# Fitting a nanobody to a peroxiredoxin surface

Let's begin with the surface our nanobody covers: an acidic stretch near the target's N-terminus, an exposed strand, and the helix and tail at its C-terminus. The target is a thioredoxin-dependent peroxiredoxin from Methanomassiliicoccales. Every structure and outcome here is a computed prediction, untested by experiment.

The target sequence: MARFEIGDVAPDFTLPSTNGRDFNLYKELEKGPVMVNFYVGDFGINCYNYLVKFIERYGEMADAGIRLIGVNPDSADSHKKWKERLNAPFDFLFDEDKKVSTEYDAIVGPGHMISGFTNRELYLVGKDKRIRYIWRADVPKTLPDFDEVLEGAKKGLALQF

The starting nanobody: EVQLVESGGGLVQPGGSLRLSCAASGFTISSYSMSWVRQAPGKGLEWIGRIRKDGITAYNPSLQSLVTISRDNSKNTLYLQMNSLRAEDTATYYCARQSSGRNYYFAYWGQGTTVTVSS

Here is the predicted structure of the unmutated complex.
């Protein structure tokens, strides 16, 4: 199957969350757009480095109406400690069986040092369930830049579907 | 330099049909996903649909029965066929190319072509 593009319908999912409740994407989209952030792993230095910048400037993302959530296969206990370490104002979802990450084609394939982990990928999904913006790392050490992501996300939200 | 130039707009009667063209230069049109977007006077941008590199199309459900997107790779040109036009289809119509690489959004736009559906 071809990779998702702008305008595609994002697959629904339900995952447990660091806030103690299940997160259902389509239900949460009724409240506004959601940025789904697939990331490599809790406590990784590269994940820390870019997420700290996103957290420092999260007010700008929230002002644009965008809610961020993190996703990877690490355990509930790991995610809770990670959220505390970052002092993150958003939640992390427990994709322990990798089902959601696989459906979004975000699992790193064989032949890479981080094979089997989630890649760094951001999917902005609008209230209409359509993907409005995508960021994907082309190599594992490439990190998302907040200004690029926010600008692209705003442009994606300007479209009516 | 990437350029997109729309043409084929004009005045059309309700119920009529029109085909818009988007001539691309500076890149090969079949190497990118291409979209049509419109903006009615005083309104926001409305996505019409897209054609993928592999030729598969997707459309805004509200417009799906009225529009068809195609391309001619030998002419490096994207098309929008519109049928059963209504007054609310009066708008400026743009073609847009998605960016490539890591950061996916509509990076390149044409200047637009205006369609007026008179009632």
């Amino acid at each position: 199957m071809a990779r998702f593009e702008i305008g595609d319908v994002a697959p629904d999912f339900t995952l447990p969350s660091t806030n103690g409740r299940d997160f259902n994407l389509y239900k949460e989209l009724e409240k506004g757009p959601v940025m789904v952030n697939f990331y490599v792993g809790d406590f990784g230095i590269n994940c820390y480095n870019y997420l700290v910048k996103f957290i420092e400037r999260y007010g700008e993302m929230a002002d644009a109406g965008i809610r961020l959530i993190g996703v990877n296969p690490d355990s509930a206990d790991s995610h809770k400690k990670w959220k505390e370490r970052l002092n993150a104002p958003f939640d992390f979802l427990f994709d322990e069986d990798k089902k959601v990450s696989t459906e979004y084609d975000a699992i790193v394939g064989p032949g890479h040092m981080i094979s089997g982990f989630t890649n760094r990928e951001l999917y902005l999904v609008g209230k209409d369930k359509r993907i409005r913006y995508i960021w994907r790392a082309d190599v594992p050490k490439t990190l998302p830049d907040f200004d690029e992501v926010l600008e692209g996300a705003k442009k994606g939200l300007a479209l009516q579907f | 330099e990437v350029q997109l130039v729309e043409s084929g707009g004009g005045l059309v009667q309700p119920g009529g049909s029109l085909r818009l063209s988007c001539a691309a230069s500076g890149f090969t049109i079949s190497s990118y996903s291409m979209s049509w977007v419109r903006q009615a006077p005083g309104k926001g941008l409305e996505w019409i649909g897209r054609i993928r590199k592999d030729g598969i199309t997707a459309y805004n459900p509200s417009l799906q029965s009225l529009v068809t997107i195609s391309r001619d790779n030998s002419k490096n040109t994207l098309y929008l066929q519109m049928n059963s036009l209504r007054a609310e289809d009066t708008a400026t119509y743009y073609c847009a190319r998605q960016s490539s690489g890591r950061n996916y959004y509509f990076a390149y736009w044409g200047q637009g072509t205006t369609v007026t559906v008179s009632s």

Numbering runs sequentially along each chain, without an antibody scheme. At the outset, the binder's CDR1 and CDR2 face the acidic stretch, CDR3 follows the strand and reaches the helix, and the framework holds the tail. We compare each mutant with the baseline, the best design so far.

## Tyr59→Arg and Asn103→Tyr

Basically, Tyr59→Arg with Asn103→Tyr pushes predicted binding sharply downward. Tyr59, in CDR2, has no lasting target contact, while Asn103, in CDR3, hydrogen-bonds to the target's Tyr133 and rests against it. The mutant cannot be placed reliably. A ring at 103 may be too bulky, but we can't separate the two substitutions.

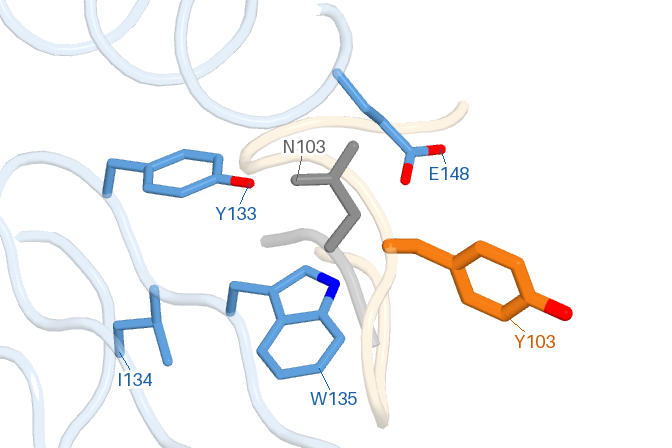
Asn103→Tyr, with the old side chain gray, the new one orange, and target residues Tyr133, Ile134, Trp135 and Glu148 blue. Throughout, dashed lines are the polar contacts of just the one model drawn; only those that persist from model to model count as bonds in the text.

## Arg52→Phe

With Arg52→Phe we modify CDR2, and predicted affinity falls steeply. Arginine forms a salt bridge with the target's Glu5 and a hydrogen bond to the backbone of its Arg3. A phenyl ring can do neither, which may be why no convincing complex emerges.

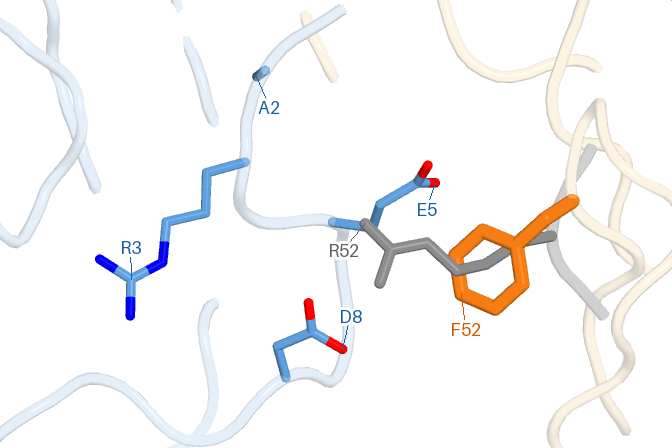
Arg52→Phe beside target residues Ala2, Arg3, Glu5 and Asp8.

## Ser33→Arg

Introduced into the baseline, Ser33→Arg produces a large loss in modelled binding. This CDR1 serine hydrogen-bonds to the target's Glu5. You might expect arginine to suit a glutamate, yet the binder's position becomes uncertain. Perhaps so long a side chain has no room here.

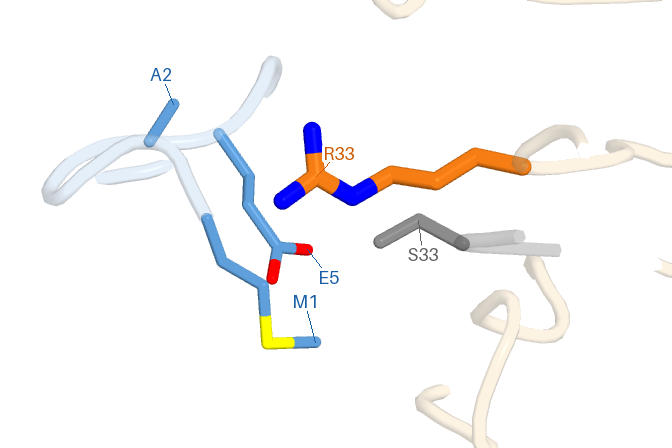
Ser33→Arg near target residues Met1, Ala2 and Glu5.

## Asn103→Lys and Tyr105→Gln

The predicted affinity conferred by Asn103→Lys and Tyr105→Gln trails the baseline's. Both original CDR3 residues touch the target's Tyr133, and Tyr105 also lies against its Gly152 and Lys155. Without a trustworthy mutant structure, we can't say which substitution does the damage. We keep the starting design.

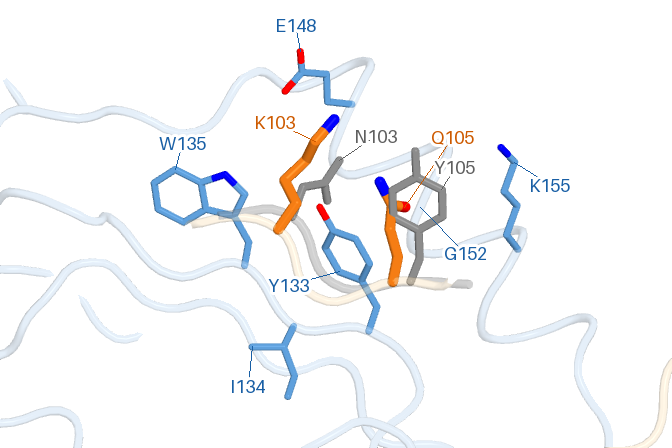
Asn103→Lys and Tyr105→Gln among target residues including Tyr133, Glu148, Gly152 and Lys155.

## Phe106→Leu

Put simply, Phe106→Leu pushes computed binding upward. The CDR3 phenylalanine touches the target's Ile6 and Leu159, whereas leucine keeps only Leu159. Losing a contact doesn't explain the gain, though a smaller hydrophobic group may fit more easily. We carry Leu106 forward.

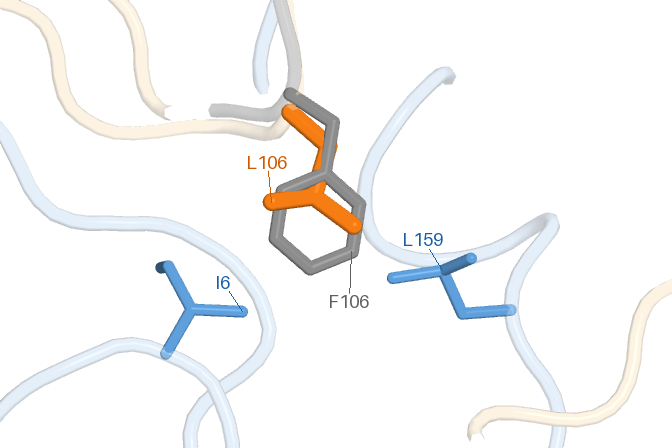
Phe106→Leu with target residues Ile6 and Leu159.

## Tyr105→Trp

Through Tyr105→Trp we enlarge a ring, and expected affinity falls. Tryptophan meets the same target residues as tyrosine: Tyr133, Gly152 and Lys155. But the binder's Leu106 and Trp109 both lose touch with the target's Leu159, suggesting that the extra bulk displaces its neighbours. The baseline stands.

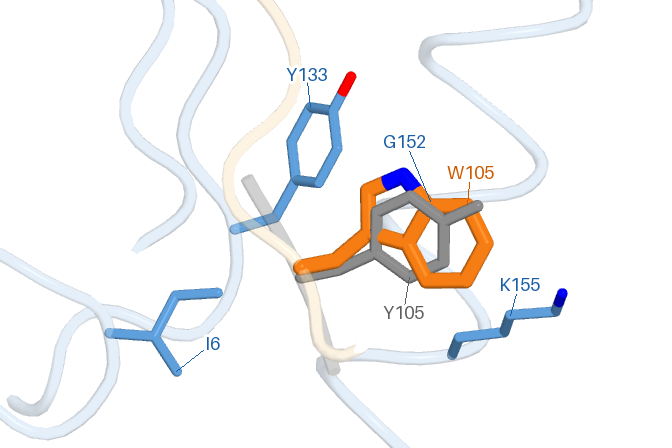
Tyr105→Trp beside target residues Ile6, Tyr133, Gly152 and Lys155.

## Asn103→Met

Placed in the baseline, Asn103→Met produces a heavy loss in predicted binding. Asparagine here nestles against the target's Tyr133 and Glu148, hydrogen-bonding to the former. Methionine is longer and largely nonpolar, probably a poor match for those partners, and no dependable binding arrangement appears.

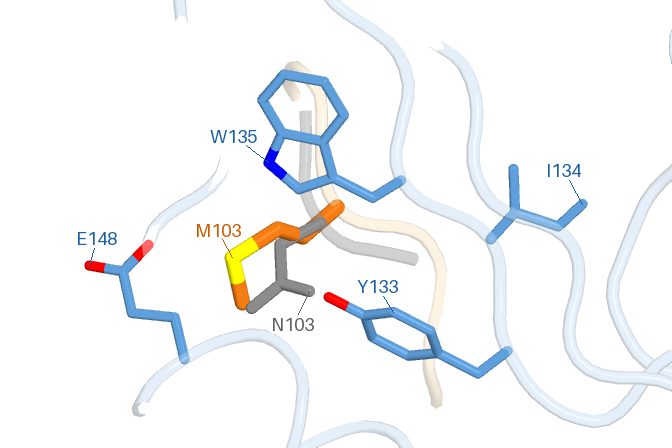
Asn103→Met with target residues Tyr133, Ile134, Trp135 and Glu148.

## Asn103→Asp

The modelled affinity with Asn103→Asp lags far behind the baseline's. Aspartate keeps the hydrogen bond to the target's Tyr133 and even touches its Trp135, but it also brings a negative charge close to the target's Glu148. Since the shape hardly changes, repulsion is the likely cause.

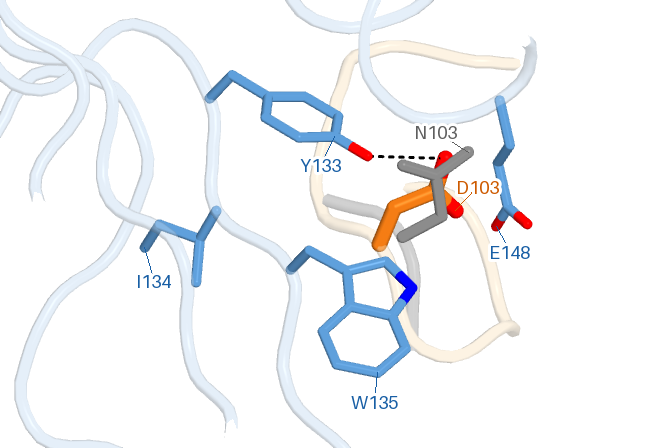
Asn103→Asp with target residues Tyr133, Ile134, Trp135 and Glu148.

## Ser33→His and Arg102→Lys

Together, Ser33→His and Arg102→Lys push predicted binding downward. In CDR3, lysine preserves arginine's contacts with the target's Trp135, Arg136, Asp138 and Thr142. Histidine, however, only grazes the target's Glu5, where serine makes a hydrogen bond, and the binder's Asn103 slips away from the target's Glu148. We might suspect histidine, but this mutant doesn't isolate it. Neither substitution stays.

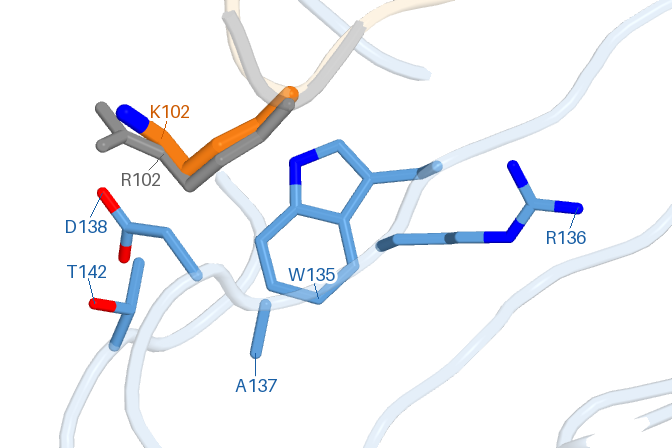
Arg102→Lys near target residues Trp135, Arg136, Asp138 and Thr142.

## Tyr105→Thr

Through Tyr105→Thr we remove a ring, and expected affinity rises. Threonine still meets the target's Tyr133 and Gly152 but gives up Lys155, while the binder's Tyr104 gains a contact with the target's Ala2. Elsewhere, the binder's Arg52 loses its salt bridge to target Glu5, and its Arg102 and Trp109 stop touching target Asp138 and Leu159, respectively.

These contacts don't readily explain the gain. Perhaps a compact side chain sits better against the helix, which would fit the tryptophan result too. Thr105 joins the baseline.

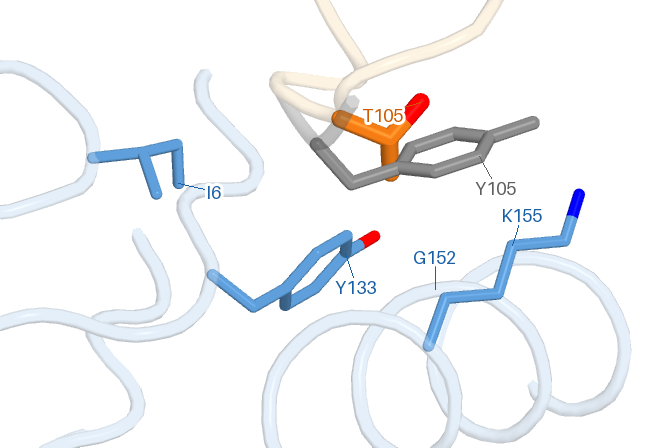
Tyr105→Thr beside target residues Ile6, Tyr133, Gly152 and Lys155.

## Asn103→Met alongside Thr105

Introduced into this new baseline, Asn103→Met again produces a large predicted loss. It removes the amide that hydrogen-bonds to the target's Tyr133, and the complex is again poorly defined. Shrinking nearby position 105 apparently doesn't make methionine acceptable.

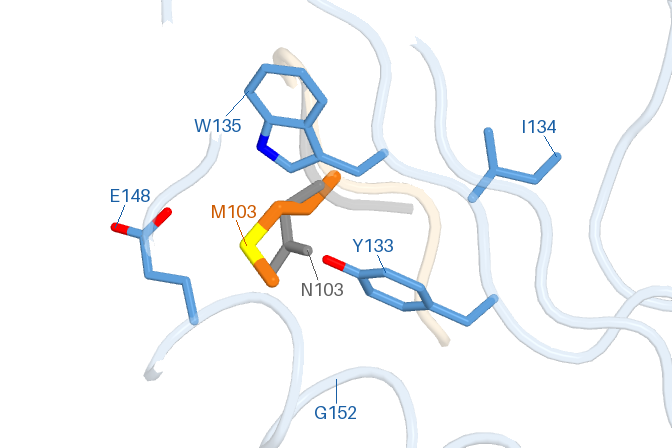
Asn103→Met among target residues including Tyr133, Trp135, Glu148 and Gly152.

## Ala58→Lys

The computed affinity conferred by Ala58→Lys falls far short of the baseline's. This CDR2 alanine has no consistent target partner, and lysine adds a salt bridge to the target's Asp8. That looks attractive, so the contacts leave the loss unexplained. We keep alanine.

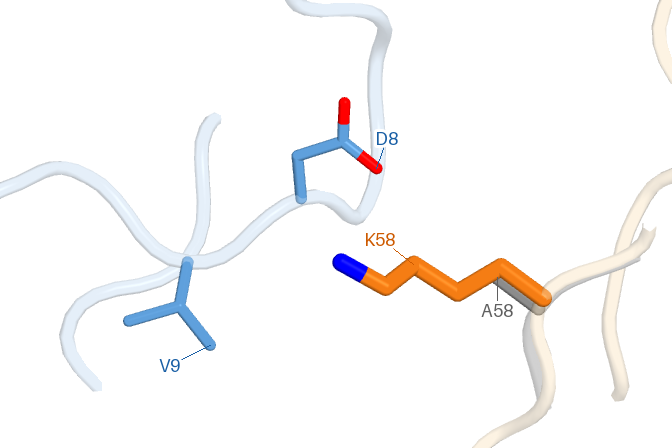
Ala58→Lys next to target residues Asp8 and Val9.

## Arg102→Thr and Asn103→Lys

Basically, Arg102→Thr with Asn103→Lys drives modelled binding steeply downward. In the baseline, Arg102 lies against the target's Trp135 and Thr142, and Asn103 against its Tyr133 and Glu148. The mutant has no credible placement. Both mutants containing Lys103 fare poorly despite the nearby glutamate, though each carries a second substitution.

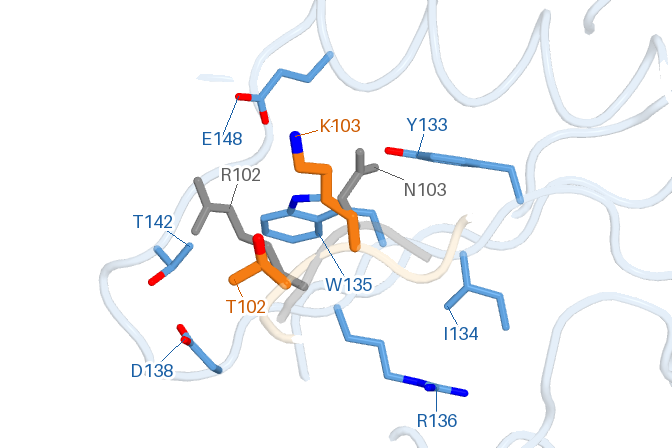
Arg102→Thr and Asn103→Lys among target residues including Tyr133, Trp135, Asp138 and Glu148.

## Arg102→Asn and Asn103→Ser

With Arg102→Asn and Asn103→Ser we modify the same pair, and predicted affinity rises. Asn102 keeps the backbone pairing with the target's Arg136 and adds hydrogen bonds to that backbone and to target Asp138. Ser103 hydrogen-bonds to both Tyr133 and Glu148 on the target, while the binder's Tyr104 lets go of target Ala2.

Short, neutral, polar side chains seem to suit this patch, although neither earns the credit alone. Both go forward.

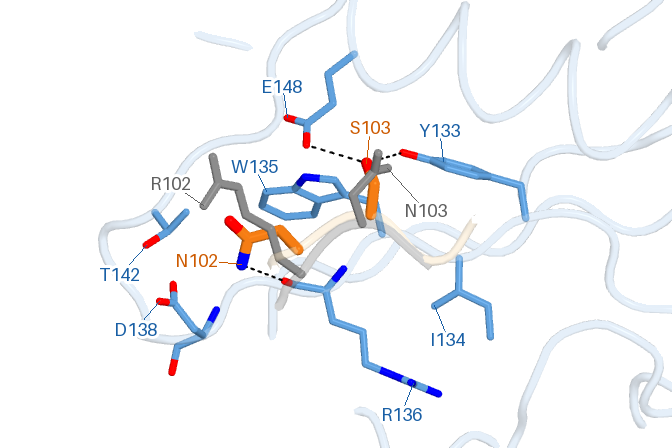
Arg102→Asn and Asn103→Ser among target residues including Tyr133, Arg136, Asp138 and Glu148.

## Asn102→Pro

Added to the baseline, Asn102→Pro produces a gain in predicted binding. Proline rests on the target's Trp135 and keeps the backbone hydrogen bond with its Arg136. Asparagine's side-chain hydrogen bonds disappear, as does the one from the binder's Ser103 to target Glu148, so contacts alone don't account for the gain. Proline's ring may instead hold CDR3 in a shape ready to bind. We keep it.

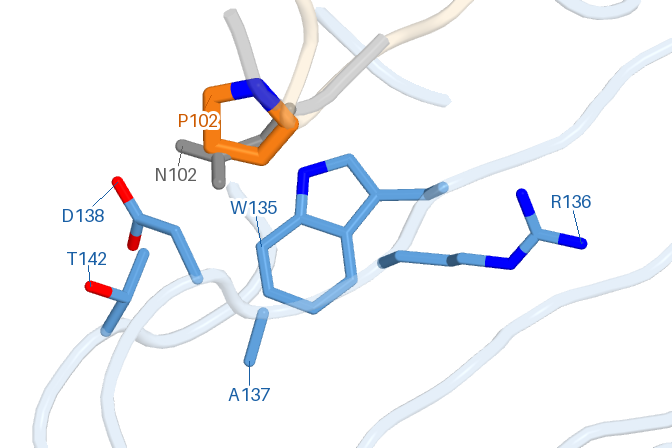
Asn102→Pro near target residues Trp135, Arg136, Asp138 and Thr142.

## Arg102→Pro, Asn103→Ser, Tyr105→Thr and Phe106→Leu together

Our best design carries these four CDR3 substitutions and is predicted to bind far better than the start, with a confidently modelled interface.

Its sequence: EVQLVESGGGLVQPGGSLRLSCAASGFTISSYSMSWVRQAPGKGLEWIGRIRKDGITAYNPSLQSLVTISRDNSKNTLYLQMNSLRAEDTATYYCARQSSGPSYTLAYWGQGTTVTVSS

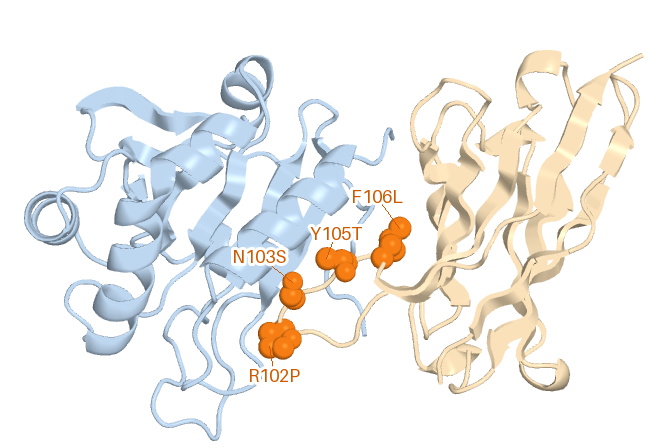
The whole complex, with the target pale blue, the binder pale orange, and side chains that differ from the start as orange spheres.

So what does this target want? Along its strand, the predictions favor backbone pairing, from binder positions 102 and 104 to target Arg136 and Ile134. Around that pairing, they favor compact side chains: proline at 102, a small neutral hydrogen-bonding residue at 103, threonine at 105 against the helix, and leucine at 106 against target Leu159.

At the acidic stretch, they favor keeping the binder's small polar Ser33 and its Arg52 by target Glu5. The best design also retains Arg50, salt-bridged to target Glu5 and Asp8, and the hydrophobic framework residues Leu45 and Trp47 against the target's tail, though no mutant tests these three.

The predictions argue against a long or negatively charged side chain at binder position 103, and against tryptophan at 105 or phenylalanine at 52. They also discourage adding arginine at 33 or lysine at 58, however inviting the nearby acidic residues look.